# Reading a nanobody interface, change by change

The starting design is a 115-residue nanobody that sits against a helical patch of a DUF4286 domain-containing protein from the Bacteroidota/Chlorobiota group.

Target: MKIIYNVTVSIDHDVQAEWLTWMKVDHIPAVLATGCFLEAKLSKILAEESGGLAYSIQYLCQDADTLEMYQEKHAPELQNIHHAKYLGKYAAFRTILRVEEVFKK

Starting nanobody: EVQLVESGGGLVQAGESLRLSCAASGSTSGIGAMGWYRQPPGKQREGVAAILDNGKTVYAESVKGRFAISKANAKNTVYLQMNSLRPEDTAVYYCKVYRGGGSYWGQGTQVTVSS

Structure prediction before any mutation:
């Protein structure tokens, strides 16, 4: 069963544009280059309550074993890079989802 | 180890074009993405463009529509076509590759755009 590794990031206004560029051209490509994920979707969260500065990155993984390998072998370094670059300017929340069904029209 | 050789930098006038090349050699199996970064004078290194294994390209907003990243088929070579160059594009440009478990940087090539 496919797994979605969702990372929700709240990012400070003063670095948001720089952070978004870095996510697109560096960090997400680096995560995908581990070979653990089939795709990534970067989305701006459209909610007035969030202040408009929150994003979701959904990484699609083929199974739970592959996600576990990513978490063991790759995640510490990649998360440390993000943390070191944006220390004190972001918060992140992670949710692991199992895909139960895909509906298409 | 992956070795990266960059070329194509130089001095040009505003509005002109340059094409950068980066060839990867050594242990190149497992390269999952390649990209270009730049470091403007007195600023931090910033991402410019990346190309994934599946051919998808991504760009910094400041270069979108002017720069194009591409790769040679079945080659470990990435290109950056830079059109309509501006003085603010002046920087040392670095190639970067992502290979599972790590990343590798080139030594950089200077691009200087005079007004």
């Amino acid at each position: 069963m496919k797994i979605i590794y969702n990372v929700t990031v709240s990012i400070d206004h003063d670095v948001q544009a720089e952070w978004l560029t870095w996510m697109k051209v560096d960090h997400i490509p680096a995560v995908l280059a581990t070979g653990c994920f089939l795709e990534a979707k970067l989305s701006k969260i459209l909610a007035e309550e969030s202040g408009g500065l929150a994003y979701s990155i959904q990484y699609l993984c083929q199974d739970a074993d592959t996600l576990e390998m990513y978490q063991e072998k790759h995640a510490p370094e990649l998360q440390n890079i993000h943390h070191a670059k944006y220390l004190g300017k972001y918060a992140a929340f992670r949710t692991i989802l199992r895909v139960e069904e895909v509906f298409k029209k | 180890e992956v070795q990266l050789v960059e070329s194509g930098g130089g001095l040009v006038q505003a509005g002109e074009s340059l094409r950068l090349s980066c060839a990867a050699s050594g242990s190149t199996s497992g390269i999952g993405a390649m990209g270009w970064y730049r470091q403007p004078p007195g600023k931090q290194r910033e991402g410019v463009a990346a190309i994934l294994d599946n051919g998808k390209t991504v760009y910094a907003e400041s270069v979108k529509g002017r720069f194009a990243i591409s790769k040679a088929n079945a080659k470990n070579t990435v290109y950056l076509q830079m059109n309509s160059l501006r003085p603010e594009d002046t920087a040392v440009y670095y190639c970067k590759v992502y290979r599972g478990g790590g990343s590798y940087w080139g030594q950089g090539t200077q691009v200087t755009v005079s007004s």

Numbering is sequential along each chain and follows no antibody scheme. Every structure and outcome here is computed, and no binding has been measured.

The binder's framework Y37 and CDR3 Y98 hydrogen-bond to target D26, while its CDR3 K96 forms a salt bridge with the same aspartate. Y98 also lies against target A30 and A33. From CDR2, A50 and V58 rest on target V25, and L52 on target P29.

Each mutant is made from the best design so far and compared with it. All changes are in the binder.

## 1. V58H

In CDR2, V58 rests on target V25. What happens with a larger, more polar histidine there?

Prediction: The mutant is less likely to bind, by the model, and is set aside. It has no reliable placement on the target. Losing the valine pairing may matter in this background, but there are no new contacts to judge by.

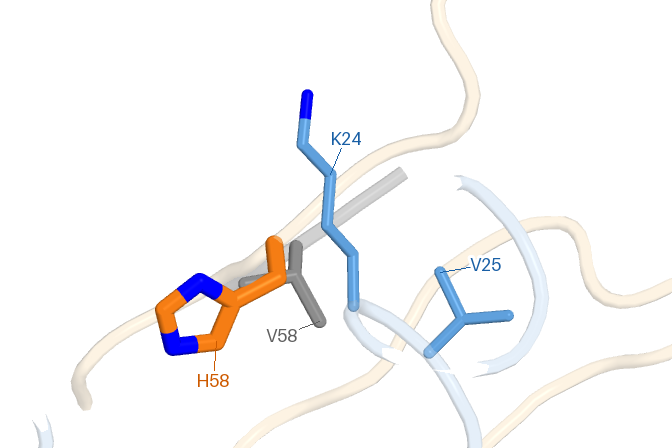
V58H beside target K24 and V25, with the old side chain gray, the new one orange and target residues blue. Dashes in these pictures mark polar contacts in a single prediction; the text follows the consensus of the predictions, so the two can differ.

## 2. Y98W

Y98 hydrogen-bonds to target D26 and covers target A30 and A33. How does tryptophan compare?

Prediction: Predicted affinity increases, and W98 is carried forward. The hydrogen bond disappears, and the ring lies against target D26 and A30. A broader aromatic face probably suits this stretch of helix, while binder Y37 and K96 remain available as polar partners for the aspartate.

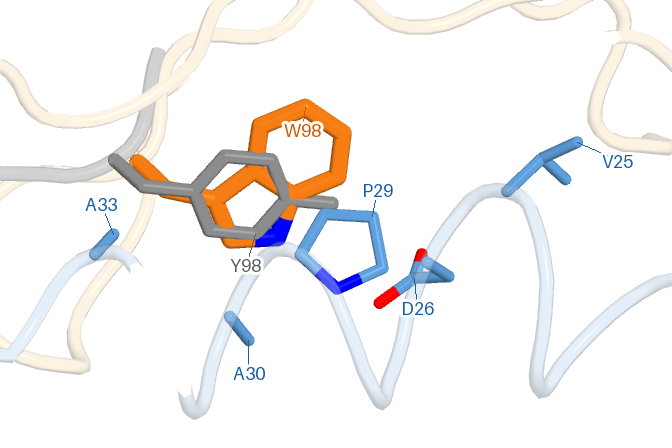
Y98W with target V25, D26, P29, A30 and A33.

## 3. G32A

G32 in CDR1 only grazes target A33. What does adding a methyl group do?

Prediction: The change is expected to hurt badly and is dropped. The model finds no convincing pose. Such a large effect from so small a group suggests that the loop needs glycine's backbone freedom or has no spare room.

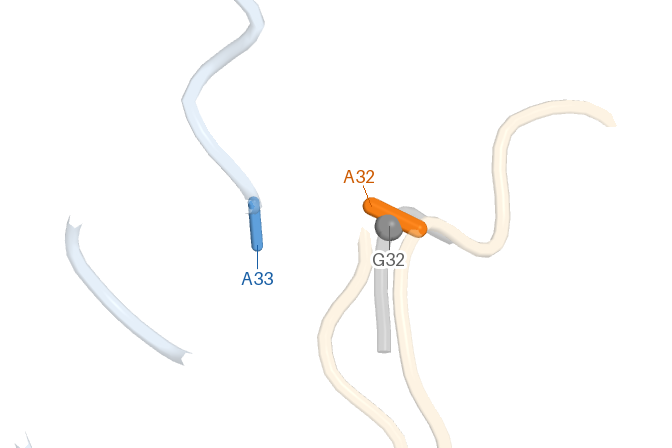
G32A near target A33.

## 4. G32S and W98T

Binder G32 skims target A33, and W98 lies on target D26 and A30. How do two small hydroxyl-bearing residues fare in their places?

Prediction: The modelled interaction gets much weaker, with no dependable pose, so neither is kept. Threonine cannot cover what tryptophan did, and serine may disturb CDR1 as alanine seems to. Their effects cannot be separated.

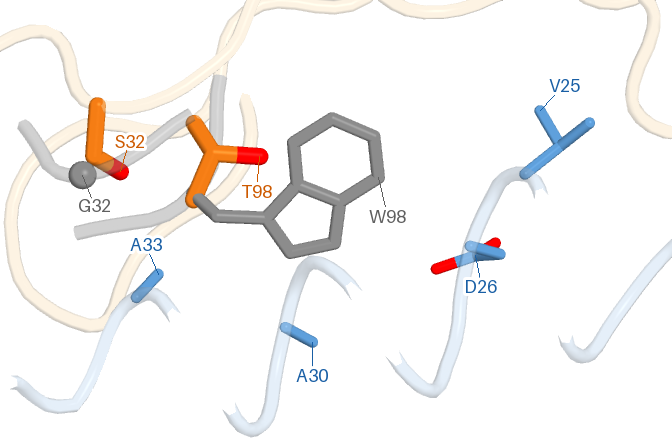
W98T and G32S with target V25, D26, A30 and A33.

## 5. A33I and G100S

The binder's A33, in CDR1, brushes target P29 and A33. Its G100, in CDR3, lightly touches target A33, T34 and H74. What follows from enlarging both?

Prediction: This mutant is far less likely to bind, by the model, and is discarded. Its position on the target is uncertain. Either larger side chain could crowd a place where the loops approach the helix.

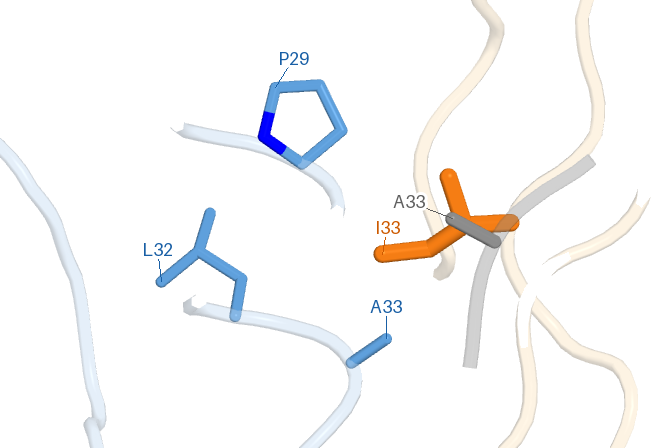
A33I with target P29, L32 and A33.

## 6. G32V and G101M

Binder G32 has faint contact with target A33, as does CDR3 G101 with target E77. What if both become hydrophobic?

Prediction: Predicted affinity decreases sharply, no trustworthy pose emerges, and both glycines stay. Valine at 32 is a plausible cause, given the alanine result, though methionine may contribute.

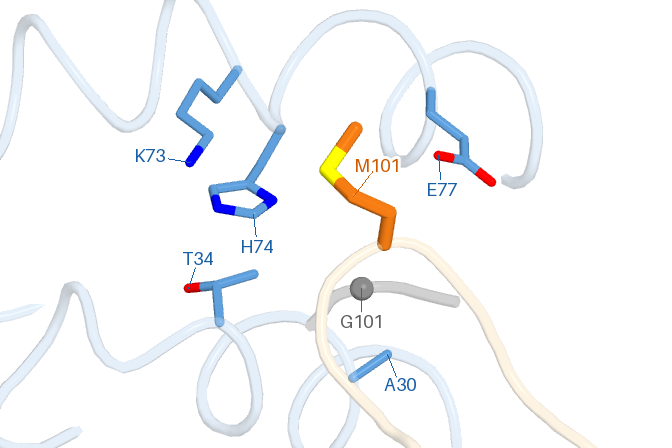
G101M, laid onto the earlier design's pose, with target A30, T34, K73, H74 and E77.

## 7. L52D and V58I

Binder L52 sits on target P29, and V58 now meets target K24 and V25. How does an acid at 52 combine with a longer branched residue at 58?

Prediction: The pair is expected to hurt greatly and is left behind. The model cannot settle on a pose. A charge against proline's nonpolar ring is the likelier problem, but neither change is tested alone.

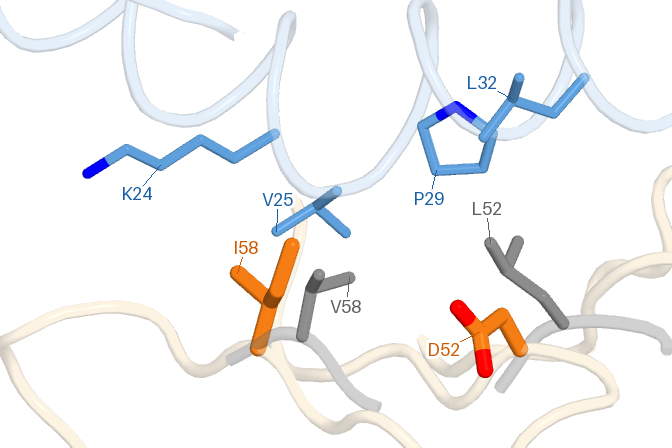
V58I and L52D with target K24, V25, P29 and L32.

## 8. L52I

Binder L52 rests against target P29. Does moving its branch point closer to the backbone matter?

Prediction: The modelled interaction gets stronger, and I52 joins W98 in the best design so far. It still sits on target P29, so the contacts do not explain the gain. Isoleucine may fit the ring more snugly or steady CDR2.

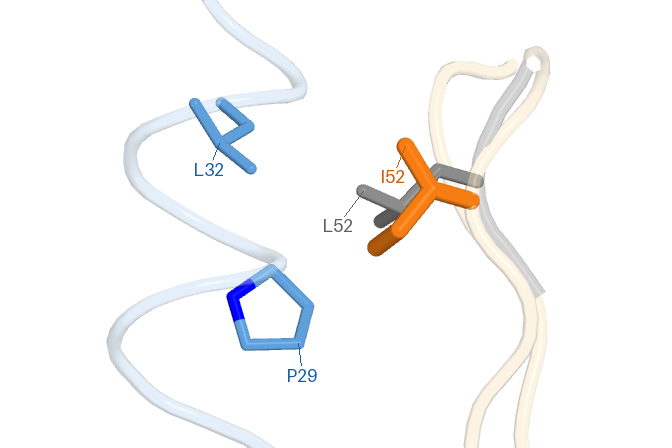
L52I with target P29 and L32.

## 9. V58H and Y59A

Binder V58 leans on target V25, while neighbouring Y59 only skims target K24 and V25. What happens when histidine comes with the removal of that ring?

Prediction: Predicted affinity decreases steeply, and neither change is retained here. No reliable pose forms. This resembles mutant 1, but leaves the alanine's share unknown.

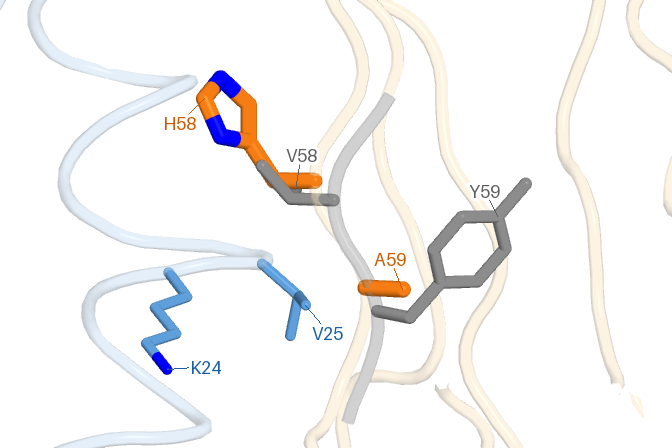
V58H and Y59A with target K24 and V25.

## 10. G101N

Binder G101 makes glancing contact with target H74. What does an amide side chain bring?

Prediction: The change is expected to hurt, so glycine remains. N101 does hydrogen-bond to target H74. That bond may not repay the loss of flexibility in this glycine-rich loop.

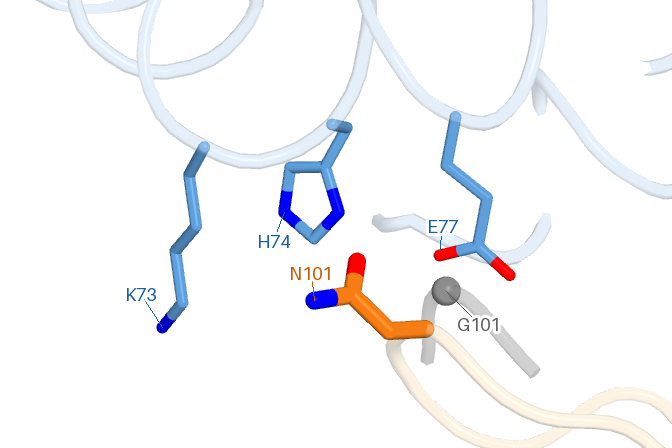
G101N with target K73, H74 and E77.

## 11. G32A and V58T

Binder G32 grazes target A33, and V58 contacts target V25. How does alanine at 32 fare alongside threonine, a polar look-alike of valine, at 58?

Prediction: By the model, the mutant is much less likely to bind, and it is dropped. It lacks a credible pose. G32A alone had a similar effect, so little can be learned about threonine.

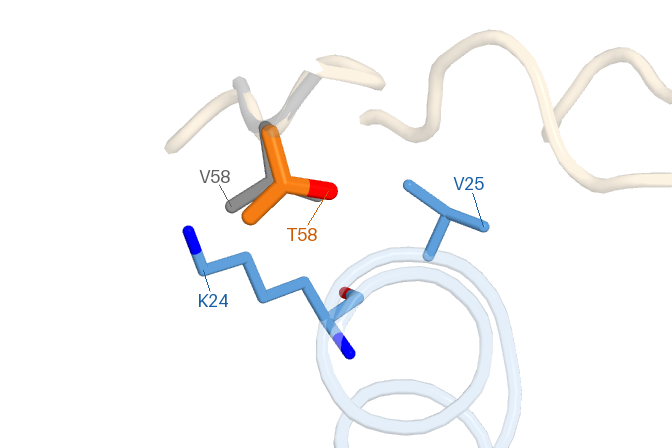
V58T, laid onto the earlier design's pose, with target K24 and V25.

## 12. V58H and G102D

Binder V58 lies on target V25, whereas G102 in CDR3 has no lasting target contact. What does histidine do when paired with an aspartate in that other loop?

Prediction: Predicted affinity increases, and both changes are kept. H58 only brushes target K24 and V25, and D102 makes no consistent contact, but binder W98 now also covers target P29 and A33.

Aspartate may shape CDR3 so that the tryptophan seats better. It is not tested alone, however, so the gain belongs to the pair. Set beside mutants 1 and 9, this suggests that H58's effect depends on the surrounding sequence.

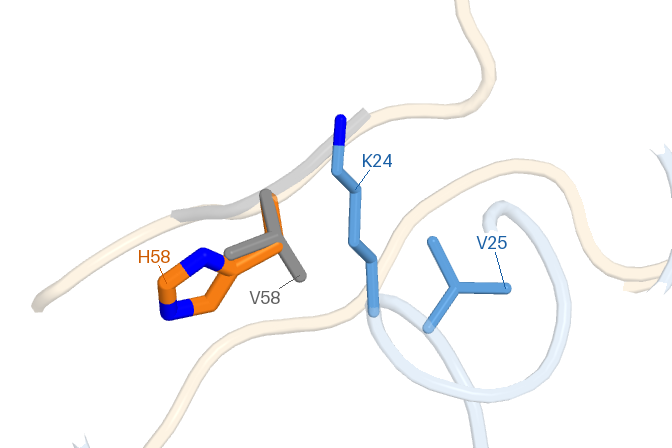
V58H with target K24 and V25.

## 13. A50F and G101T

Binder A50 sits against target V25 and P29, and G101 skims target H74 and E77. What comes of phenylalanine and threonine at these positions?

Prediction: The modelled interaction gets far weaker, and the mutant, which has no secure pose, is set aside. A ring may overfill space that alanine already occupies, and threonine may stiffen CDR3. Either could be responsible.

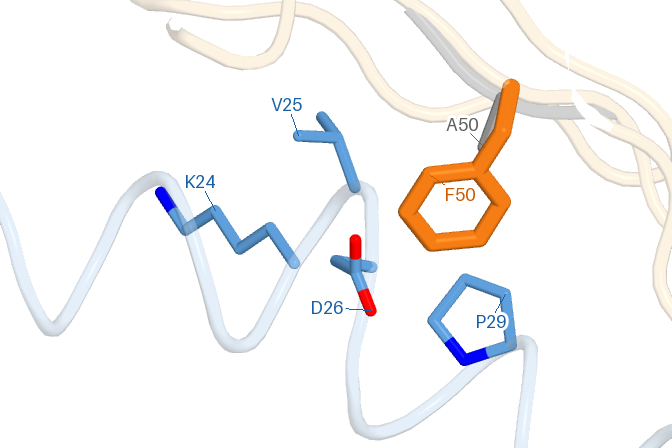
A50F, laid onto the earlier design's pose, with target K24, V25, D26 and P29.

## 14. K56E and Y59A

In CDR2, K56 makes no persistent target contact, and Y59 brushes target K24 and V25. What is the effect of reversing the charge and trimming the ring?

Prediction: Together the changes are expected to help, and both enter the best design so far. E56 has no lasting contact either, and A59 just grazes target V25, so direct contacts offer no explanation. Longer-range electrostatics or a shift in CDR2 might be involved. Y59A was also part of mutant 9, a reason not to credit it alone.

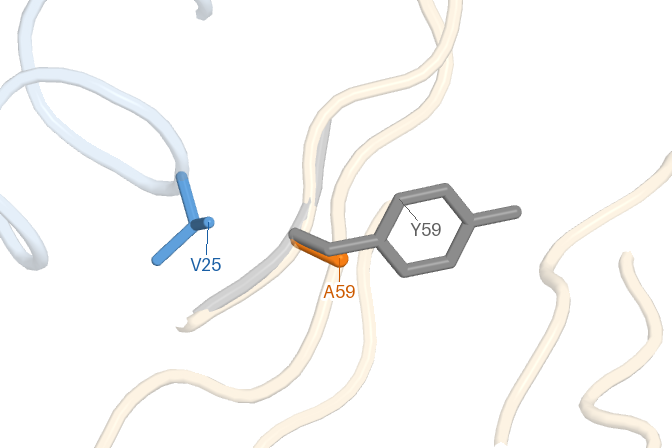
Y59A near target V25.

## 15. A59G and G101M

Binder A59 lightly touches target V25, and G101 does the same with target H74 and E77. What if the first loses its side chain and the second gains a long one?

Prediction: Predicted affinity decreases greatly, and neither change stays. G59 still grazes target V25, while M101 settles against target H74, E77 and L78. Binder K64 moves away from the like-charged target K24, but binder W98 loses target P29. The binder may be shifting to gain peripheral contact at the expense of its central fit, though either change could drive this.

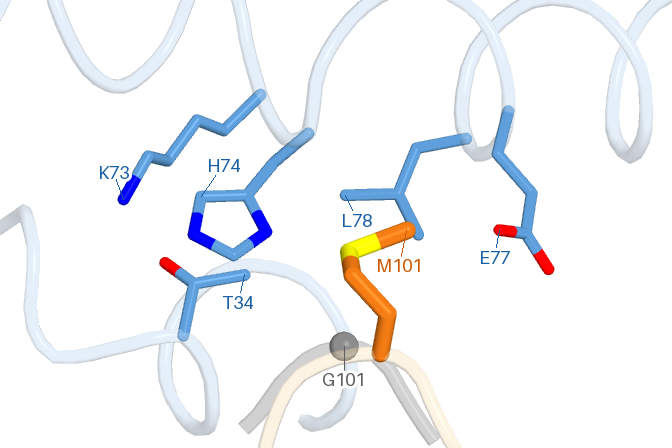
G101M with target T34, K73, H74, E77 and L78.

## 16. G101D

Binder G101 lies at the edge of target H74 and E77. How does an aspartate fare there?

Prediction: The mutant is less likely to bind, by the model, and is not kept. D101 rests against target H74 and hydrogen-bonds to it, but also brings negative charge close to target E77. Repulsion may contribute. Since neutral asparagine is unfavorable too, losing glycine may be the shared cost.

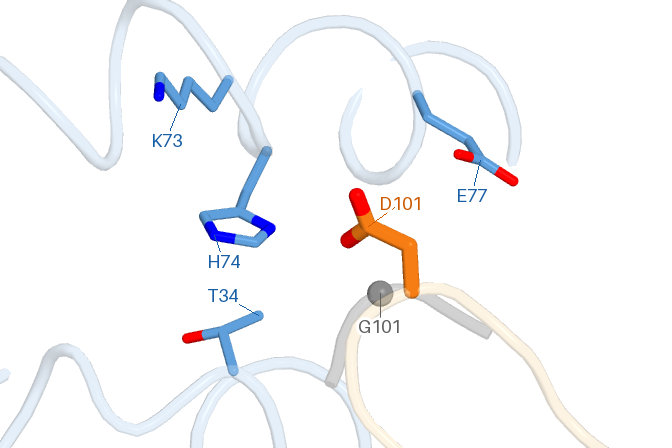
G101D with target T34, K73, H74 and E77.

## 17. E56L and W98F

Binder E56 has no regular target partner, while W98 spans target D26, P29, A30 and A33. What happens with leucine at 56 and a smaller ring at 98?

Prediction: The modelled interaction gets much weaker, no convincing pose is found, and both changes are discarded. Phenylalanine probably covers too little of the helix, although losing the charge at 56 may also count.

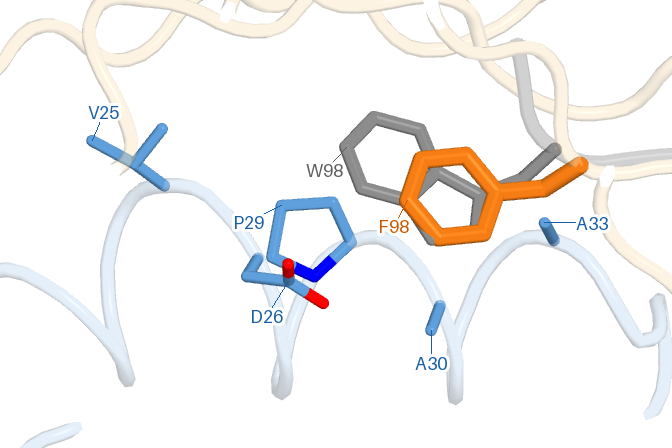
W98F with target V25, D26, P29, A30 and A33.

## 18. G100F

The backbone of binder G100 now hydrogen-bonds to the backbone of target A33. What does an aromatic side chain do here?

Prediction: It is expected to hurt severely, so G100 stays. The backbone bond is lost, F100 merely brushes target A33 and H74, and binder D102 ends up near the like-charged target E77. Glycine probably allows a close approach that a side chain disrupts, which would also fit mutant 5.

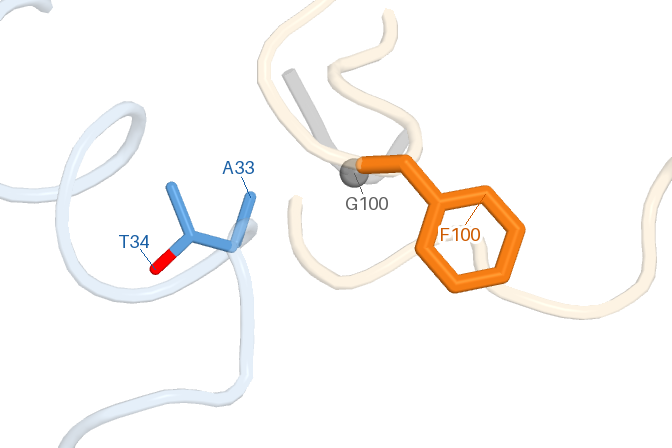
G100F with target A33 and T34.

## 19. A59Y and W98Y

Binder A59 grazes target V25, and W98 covers target D26, P29, A30 and A33. How do the original tyrosines perform in this background?

Prediction: Predicted affinity decreases sharply, and neither is restored. Y59 only skims target V25. Y98 regains its hydrogen bond to target D26 and lies on target A30 and A33, but no longer stacks against D26 or P29. In line with mutant 2, coverage seems worth more than that bond, though position 59 may share the blame.

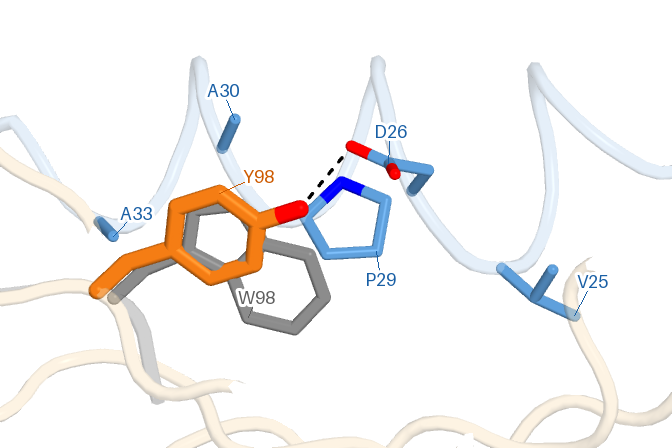
W98Y with target V25, D26, P29, A30 and A33.

## What this target wants from a binder

The overall best is mutant 14, which carries L52I, K56E, V58H, Y59A, Y98W and G102D. By the model it is far more likely to bind than the starting design, with moderate confidence in its interface.

Final nanobody: EVQLVESGGGLVQAGESLRLSCAASGSTSGIGAMGWYRQPPGKQREGVAAIIDNGETHAAESVKGRFAISKANAKNTVYLQMNSLRPEDTAVYYCKVWRGGDSYWGQGTQVTVSS

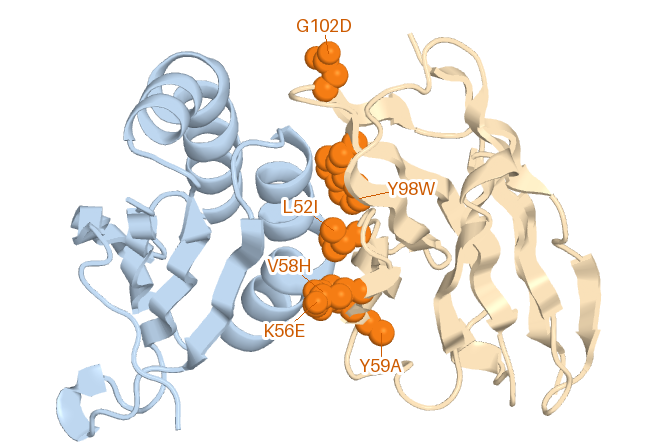
The whole final complex, with the target pale blue, the binder pale orange and side chains that differ from the start as orange spheres.

The predictions favor a binder that covers the helix from target V25 to A33 and gives target D26 polar partners. Binder Y37 and K96 supply a hydrogen bond and a salt bridge, although neither is varied here. A broad aromatic at 98, with tryptophan the best tried, spans target D26, P29, A30 and A33. Compact nonpolar residues complete the patch: binder A33 on target P29, binder A50 on target V25 and P29, and binder I52 on target P29 and L32.

They also favor glycine at binder positions 32, 100 and 101, with the backbone of G100 bonding to target A33. H58 with D102, and E56 with A59, are supported only as pairs. Binder K64 remains close to target K24, a possible repulsion that is left untested.

The predictions argue against smaller residues at 98, against an acid near target E77, and against giving up those glycines for extra contact with target H74. Bulk at binder positions 33 or 50 and charge at 52 also look risky, though each appears only alongside another change.